Target, a DUF218 domain-containing protein from Bacillota: MRKVPENLDYLIVLGAHVNGTRLSRALRFRVEKAEEYLRENPRTLAVLSGGRGVDEKISEAKAMADYLLAHGIERERLLLEERSVSTAENLRFSLELLPDRKQKIGIVTNNFHIFRSVAIGRKLGCEKIWGLAAPYPSWKLLWYSFREVLAIVKDKIVGNW

Starting design, an 83-residue minibinder: DDDEDDLSDEEQTRRNKRHAKKLDIPLKILKYLVRLVKRKGLSSKRMRSLYRFLKRSYRSFKRQLRSFKRYIRRMERELRRRQ

Predicted starting complex, target first:
């Protein structure tokens, strides 16, 4: 993976499920990764991206904001994007909050989603974009990776590429 | 996913350990596929490309599984320290 530079202009932190008002494990790891970077890079701002699903009591963006505020991150550094309900909308709506597409951007999501998320951002015109992979220490990551390898092998054998 | 969110650190660690052991099977399958493709012959560009992909995939999976098992051992030590 590419080394993430210091002093990114913005993080875009992708939302995940909230149980009532409690962060899911995946979302908690994303927020903790963002917190770490924001503390080490005081000028960096964060877009917190994620709407409210039918089973959620607050938006995912709000849940992340509440966590970061409680841990001492300044409100002025946080931008909430609360309309999105998909990864594509996460990125599209978050980018609308930025001054332009030339900003240095870090996408914060779990490691198994990094490639797709960065690819979407590039397609939307962001050339200075990096992935900040939040750990997801679960056996499921390895299982999904194995399944993906088998799918690619099948495609190579049948000539779909 | 809901299941993982409700588990204590101790139960999560036990579950991760159990499943990490089962992931030795996927690792062995990847190793077998690398050997199978090499045995079939690497004369064509397609077979060489497949071999390189499988070999990289096997190495990556092996490293990640090893790292995950180290993570589990760290959590076990941490939980014992809390006792």

The site on the target combines a largely hydrophobic stretch, from Pro137 and Trp139 through Leu142, Trp143 and Phe146 to Val153, with a more charged patch around Arg25, Arg28, Phe29 and Glu32. The binder meets it with two helices and an acidic N-terminal loop, and all substitutions are in the binder. Every structure here is predicted, and every outcome is computed from its interface rather than measured.

## Variant 1

What does N16T/H19I do to the starting design? In the binder's first helix, His19 rests against target Trp139, which Asn16 only grazes.

Result: Predicted affinity falls sharply, and no reliable pose emerges. Two β-branched residues may suit this helical face poorly, but there are no contacts to confirm it.

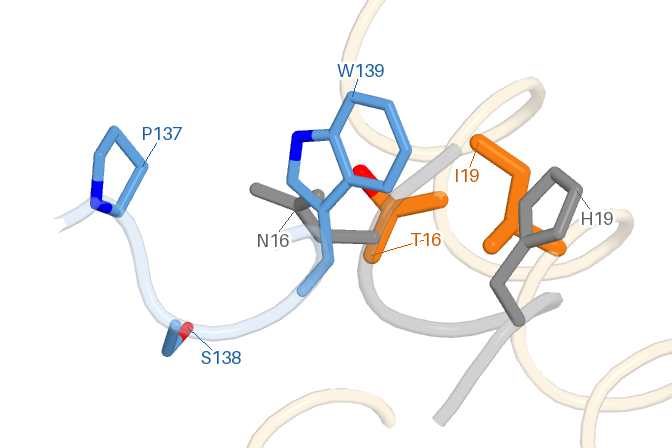
N16T/H19I near target Pro137, Ser138 and Trp139, with old side chains gray, new ones orange and target residues blue. The close-ups each come from a single predicted structure, whose polar contacts are dashed; some don't hold up in repeat predictions, and the text doesn't count them.

## Variant 2

How does Q12Y/H19R fare? In the first helix, Gln12 lies against target Arg25 and His19 against target Trp139.

Result: The prediction is essentially unchanged, so the start remains the running best. Tyr12 and Arg19 keep the same partners, and a new salt bridge from binder Asp9 to Arg25 brings no net gain.

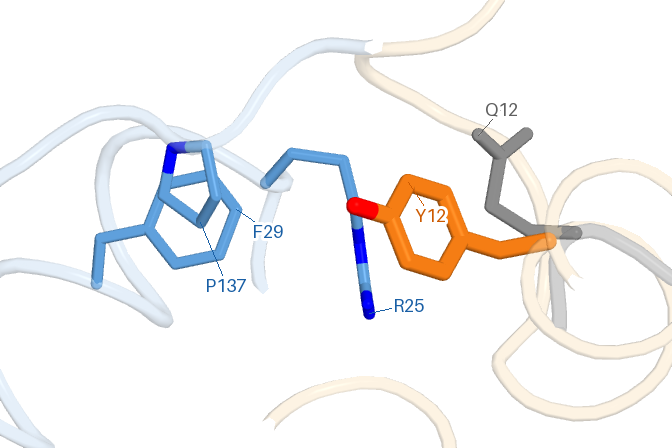
Q12Y with target Arg25, Phe29 and Pro137, the old binder overlaid on the new pose.

## Variant 3

What follows from L7M/L27A/L30I? Leu30, in the first helix, contacts target Phe146 and Val149, while Leu7 and Leu27 have no consistent partner.

Result: The variant comes out level in the prediction. Ile30 keeps Phe146 but loses Val149, a loss that seems tolerable. Met7 and Ala27 still make no lasting target contact.

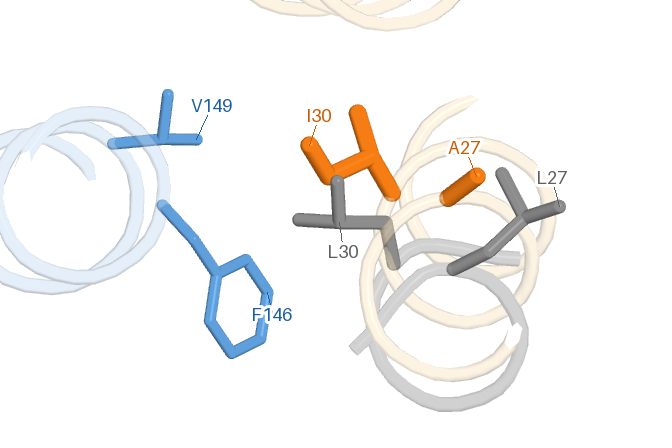
L27A/L30I with target Phe146 and Val149.

## Variant 4

Does D6E/Q12H make a difference? Asp6, in the loop, brushes target Arg22, and Gln12 leans on target Arg25.

Result: Predicted binding holds steady. His12 stays on Arg25, and Glu6 only skims target His17 and Arg25, so one light contact is apparently traded for another.

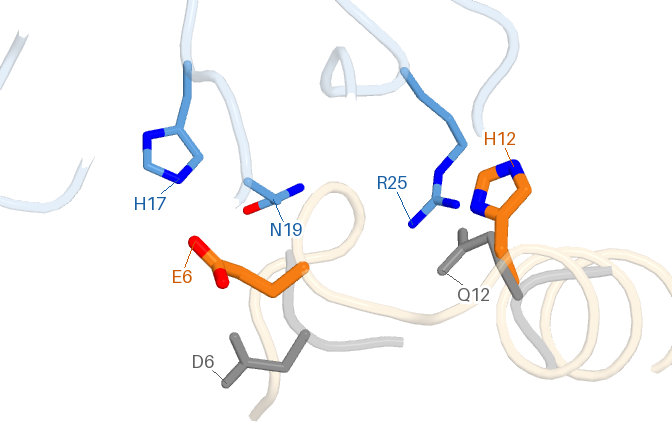
D6E/Q12H with target His17, Asn19 and Arg25, the old binder overlaid on the new pose.

## Variant 5

What about N16D/H19Q/P26A, all in the first helix? Asn16 and His19 face target Trp139, and Pro26 sits against target Trp143 and Phe146.

Result: Predicted affinity hardly moves. Asp16 forms a salt bridge with Arg25, Gln19 keeps Trp139 and hydrogen-bonds to Trp143, and Ala26 retains both aromatic partners. Binder Phe53 and Phe68 lose some packing, which may offset the polar gains.

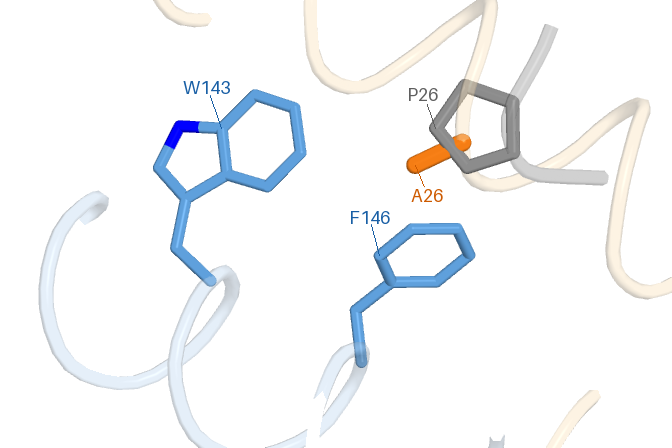
P26A with target Trp143 and Phe146.

## Variant 6

How does the second helix respond to F61Y/F68V? Phe61 contacts target Leu142 and Phe146, while Phe68 spans target Pro137, Ser138, Trp139 and Leu142.

Result: Predicted binding is weaker. Tyr61 retains only Leu142, and Val68 only Pro137. Valine is probably too short to cover this patch, though the added hydroxyl at 61 may also be unwelcome among nonpolar neighbors.

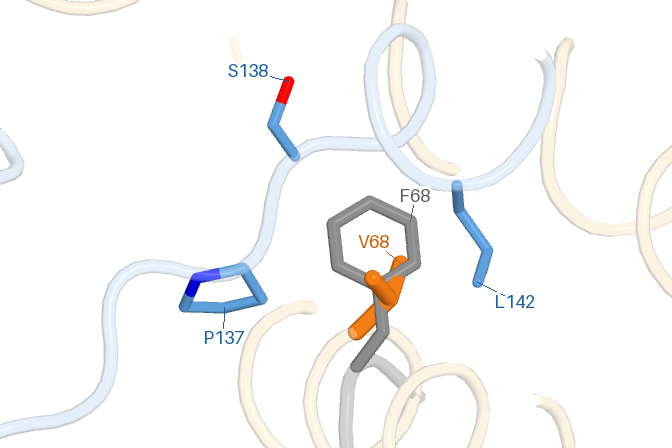
F68V with target Pro137, Ser138 and Leu142, the old binder overlaid on the new pose.

## Variant 7

What happens with Q64R/F68L? Gln64 touches target Leu142, and Phe68 covers target Pro137, Ser138, Trp139 and Leu142.

Result: The score is about even. Arg64 stays on Leu142, and Leu68 keeps all four partners. Set beside valine, this suggests that position 68 needs hydrophobic reach more than an aromatic ring.

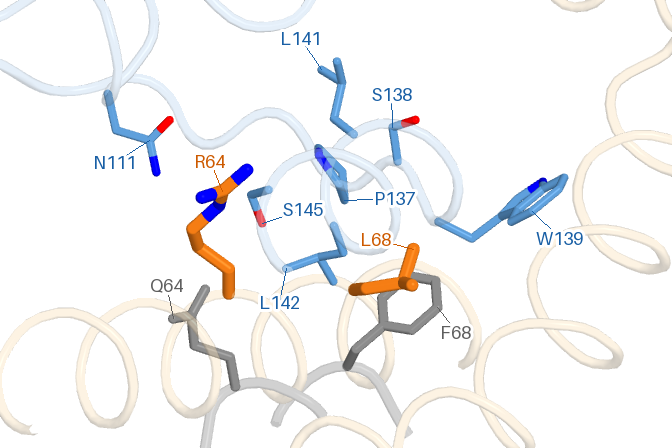
Q64R/F68L with target Pro137, Ser138, Trp139, Leu142 and their neighbors.

## Variant 8

Where does E4L/F53I/L65F land? Phe53, in the second helix, lies across target Val149, Ile152 and Val153. Glu4 grazes target Arg25 and Trp139, and Leu65 grazes target Leu142.

Result: It comes out behind in the prediction. Phe65 now packs against Leu142, but Leu4 only brushes target Lys140, and Ile53 has just faint contact with target Ile152 and Lys156. Lost coverage at 53 is a plausible cause.

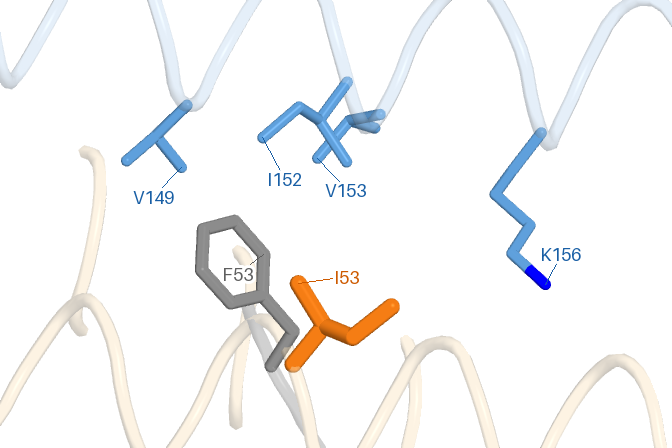
F53I with target Val149, Ile152, Val153 and Lys156.

## Variant 9

What is the effect of E4R/L30M/F53V? Glu4 lightly touches target Arg25 and Trp139, Leu30 meets target Phe146 and Val149, and Phe53 covers target Val149, Ile152 and Val153.

Result: The combination is computed to be unfavorable. Met30 keeps both partners, but Arg4 finds none and Val53 holds only Ile152. A smaller residue at 53 again seems costly, though arginine may also suit the nearby basic patch poorly.

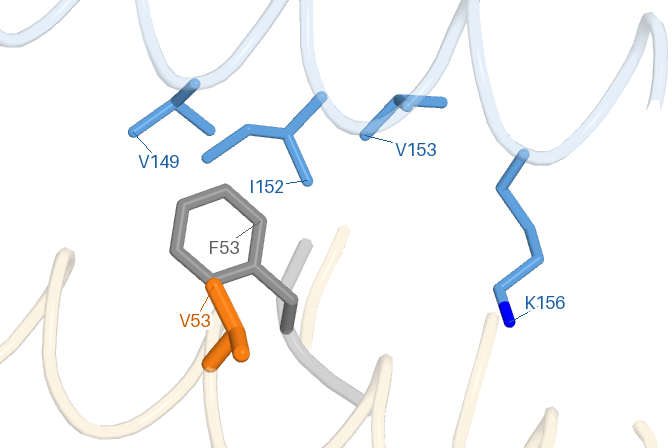
F53V with target Val149, Ile152, Val153 and Lys156.

## Variant 10

How does S49G/L50F/F61Q compare? In the second helix, Ser49 hydrogen-bonds to target Lys156, Leu50 contacts target Val153 and Lys156, and Phe61 meets target Leu142 and Phe146.

Result: The variant is far inferior by the score, with no trustworthy pose. Glycine can loosen a helix, phenylalanine adds bulk, and glutamine replaces a hydrophobic contact with a polar group. Any of these could be responsible.

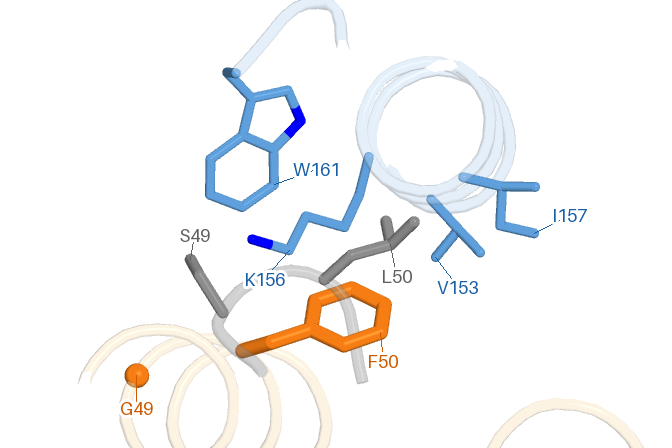
S49G/L50F with target Val153, Lys156, Ile157 and Trp161.

## Variant 11

What does Q12Y/N16S bring? Gln12 rests on target Arg25, and Asn16, one turn along, just reaches target Trp139.

Result: Predicted affinity rises greatly, and this becomes the running best. Tyr12 packs against target Arg25, Phe29 and Trp139 and hydrogen-bonds to the backbone of Pro137, while Ser16 settles against Trp139. Since Q12Y/H19R gave no gain, tyrosine seems to depend on its neighbors; the small serine may let it nestle between the two patches.

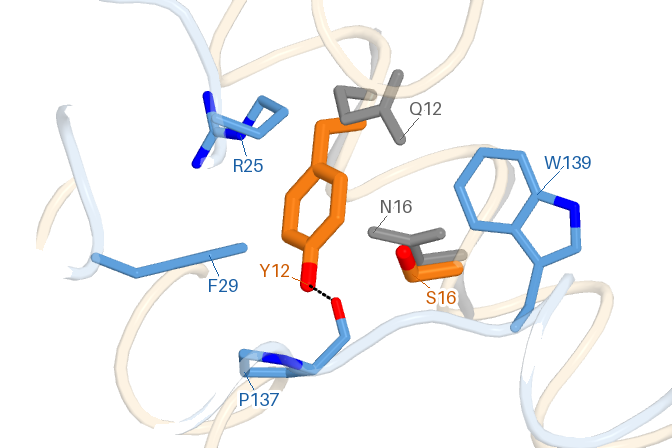
Q12Y/N16S with target Arg25, Phe29, Pro137 and Trp139, the old binder overlaid on the new pose.

## Variant 12

With Q12Y/N16S carried forward, what does Y71Q/R82V do? In the second helix, Tyr71 contacts target Phe29, Glu32 and Pro137 and hydrogen-bonds to Glu32. Arg82 sits near the like-charged target Arg28.

Result: Predicted binding is much weaker. Val82 makes no steady contact, and Gln71 keeps only Pro137. Losing tyrosine's ring and hydroxyl probably outweighs any relief from charge repulsion.

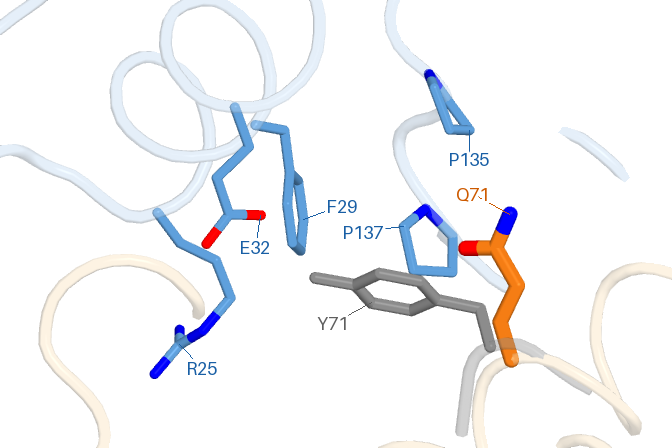
Y71Q with target Arg25, Phe29, Glu32, Pro135 and Pro137.

## Variant 13

How does E4F/P26L/L36A perform? Glu4 now hydrogen-bonds to target Ser138 and lies along Ser138, Trp139 and Lys140. Pro26 meets target Trp143 and Phe146, and Leu36 has no regular target partner.

Result: It finishes far behind in the prediction. Phe4 touches Ser138 and Trp139, Leu26 keeps both partners, and Ala36 has none, while the binder's loop loses backbone hydrogen bonds to target Arg22 and Arg25. Extra bulk at 26 or poorer internal packing at 36 might shift the binder, but the contacts single out no cause.

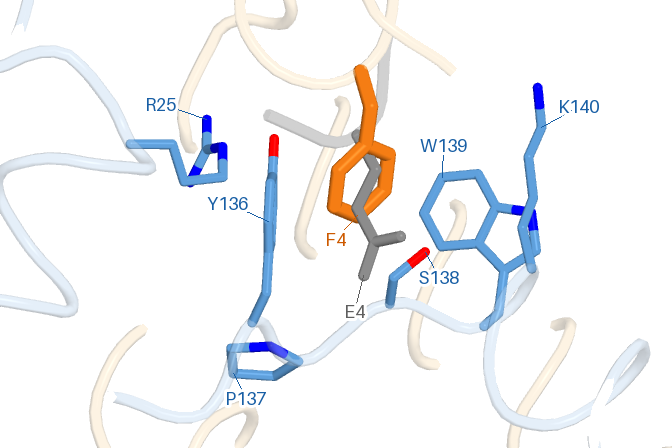
E4F with target Arg25, Tyr136, Ser138, Trp139 and Lys140.

## Variant 14

What comes of L30V/F53I? In the running best, Leu30 touches target Phe146, and Phe53 spans target Val149, Ile152, Val153 and Lys156.

Result: Predicted affinity falls a long way. Val30 contacts both Phe146 and Val149, but Ile53 retains only Ile152, and binder Tyr12 loses target Phe29. All the variants that shrink Phe53 fare worse, which points to its broad ring, although it is never changed alone.

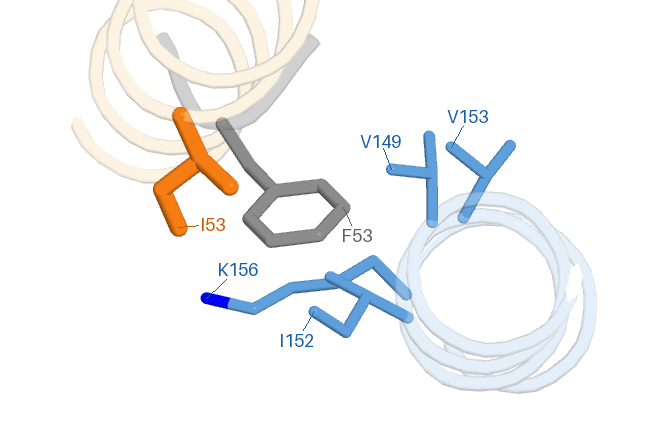
F53I with target Val149, Ile152, Val153 and Lys156.

## Variant 15

How does L23V/Q64I turn out? Leu23, in the first helix, packs against target Leu142 and Trp143, and Gln64 skims Leu142.

Result: The pair is computed to be strongly unfavorable. Val23 reaches only target Trp139, and Ile64 just brushes target Asn111 and Leu142. Valine is likely too short to reach leucine's partners, and both new residues are β-branched, which can strain helices.

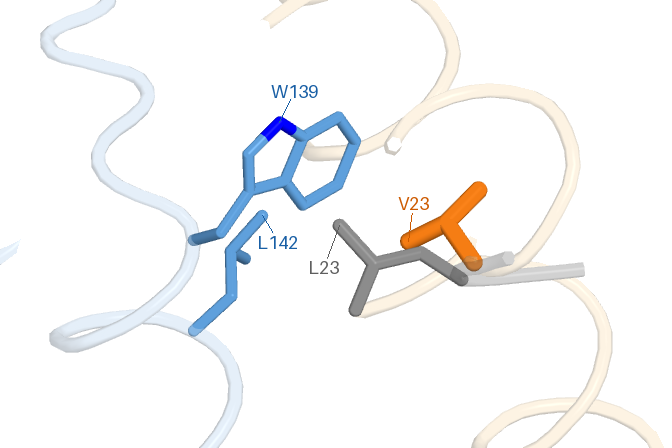
L23V with target Trp139 and Leu142, the old binder overlaid on the new pose.

## Variant 16

What does E4F/H19Q/L54H change? Glu4 lies along target Ser138, Trp139 and Lys140, hydrogen-bonding to Ser138. His19 rests on target Trp139 and hydrogen-bonds to it and Trp143, while Leu54 contacts target Val153.

Result: The variant is superior by the score and becomes the running best. Phe4 spreads over target Arg25, Phe29, Tyr136, Ser138 and Trp139. Gln19 keeps the Trp139 packing and Trp143 hydrogen bond, and His54 only grazes target Val149 and Val153. Phe4's wider packing may explain the gain, but E4F/P26L/L36A shows that phenylalanine here does not guarantee one.

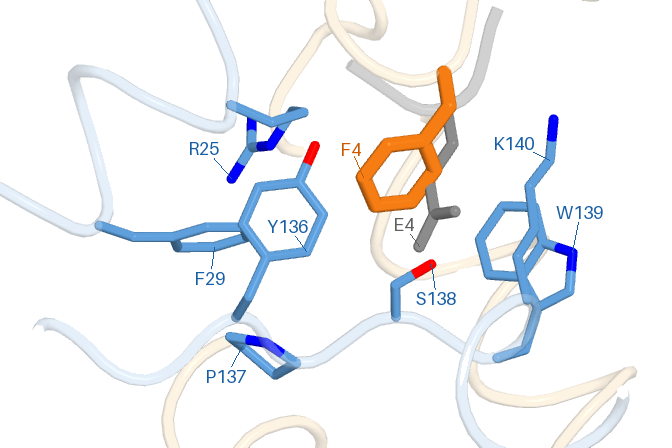
E4F with target Arg25, Phe29, Tyr136, Ser138 and Trp139.

## What the target wants

The best design overall carries E4F/Q12Y/N16S/H19Q/L54H and comes out far ahead of the start in the prediction, with a confidently modelled interface.

Final sequence: DDDFDDLSDEEYTRRSKRQAKKLDIPLKILKYLVRLVKRKGLSSKRMRSLYRFHKRSYRSFKRQLRSFKRYIRRMERELRRRQ

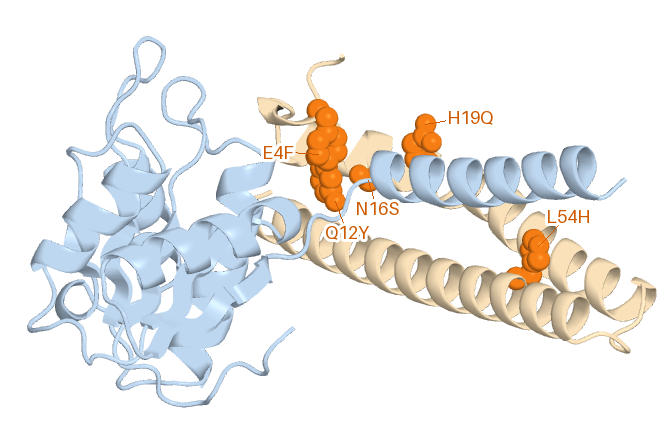
The final complex, with the target pale blue, the binder pale orange and side chains that differ from the start as orange spheres.

The predictions favor aromatic side chains where target Arg25 and Phe29 meet Pro137 and Trp139: binder Tyr12 paired with a small Ser16, Tyr71 bonded to target Glu32, and, in the right company, Phe4. A polar residue at binder position 19, such as glutamine or histidine, suits the target's tryptophans. Binder Asp9 and Glu78 complement the target's arginines, although these positions are never varied.

Along the hydrophobic stretch, the predictions favor keeping binder Leu23, Phe53 and Phe61, with phenylalanine or leucine at 68. Position 26 accepts a small residue, proline or alanine, and position 30 tolerates isoleucine. They argue against shorter β-branched residues at 23, 53 and 68, more polar ones at 61, and giving up the ring at 71. Because every substitution is tested alongside others, these preferences remain inferences.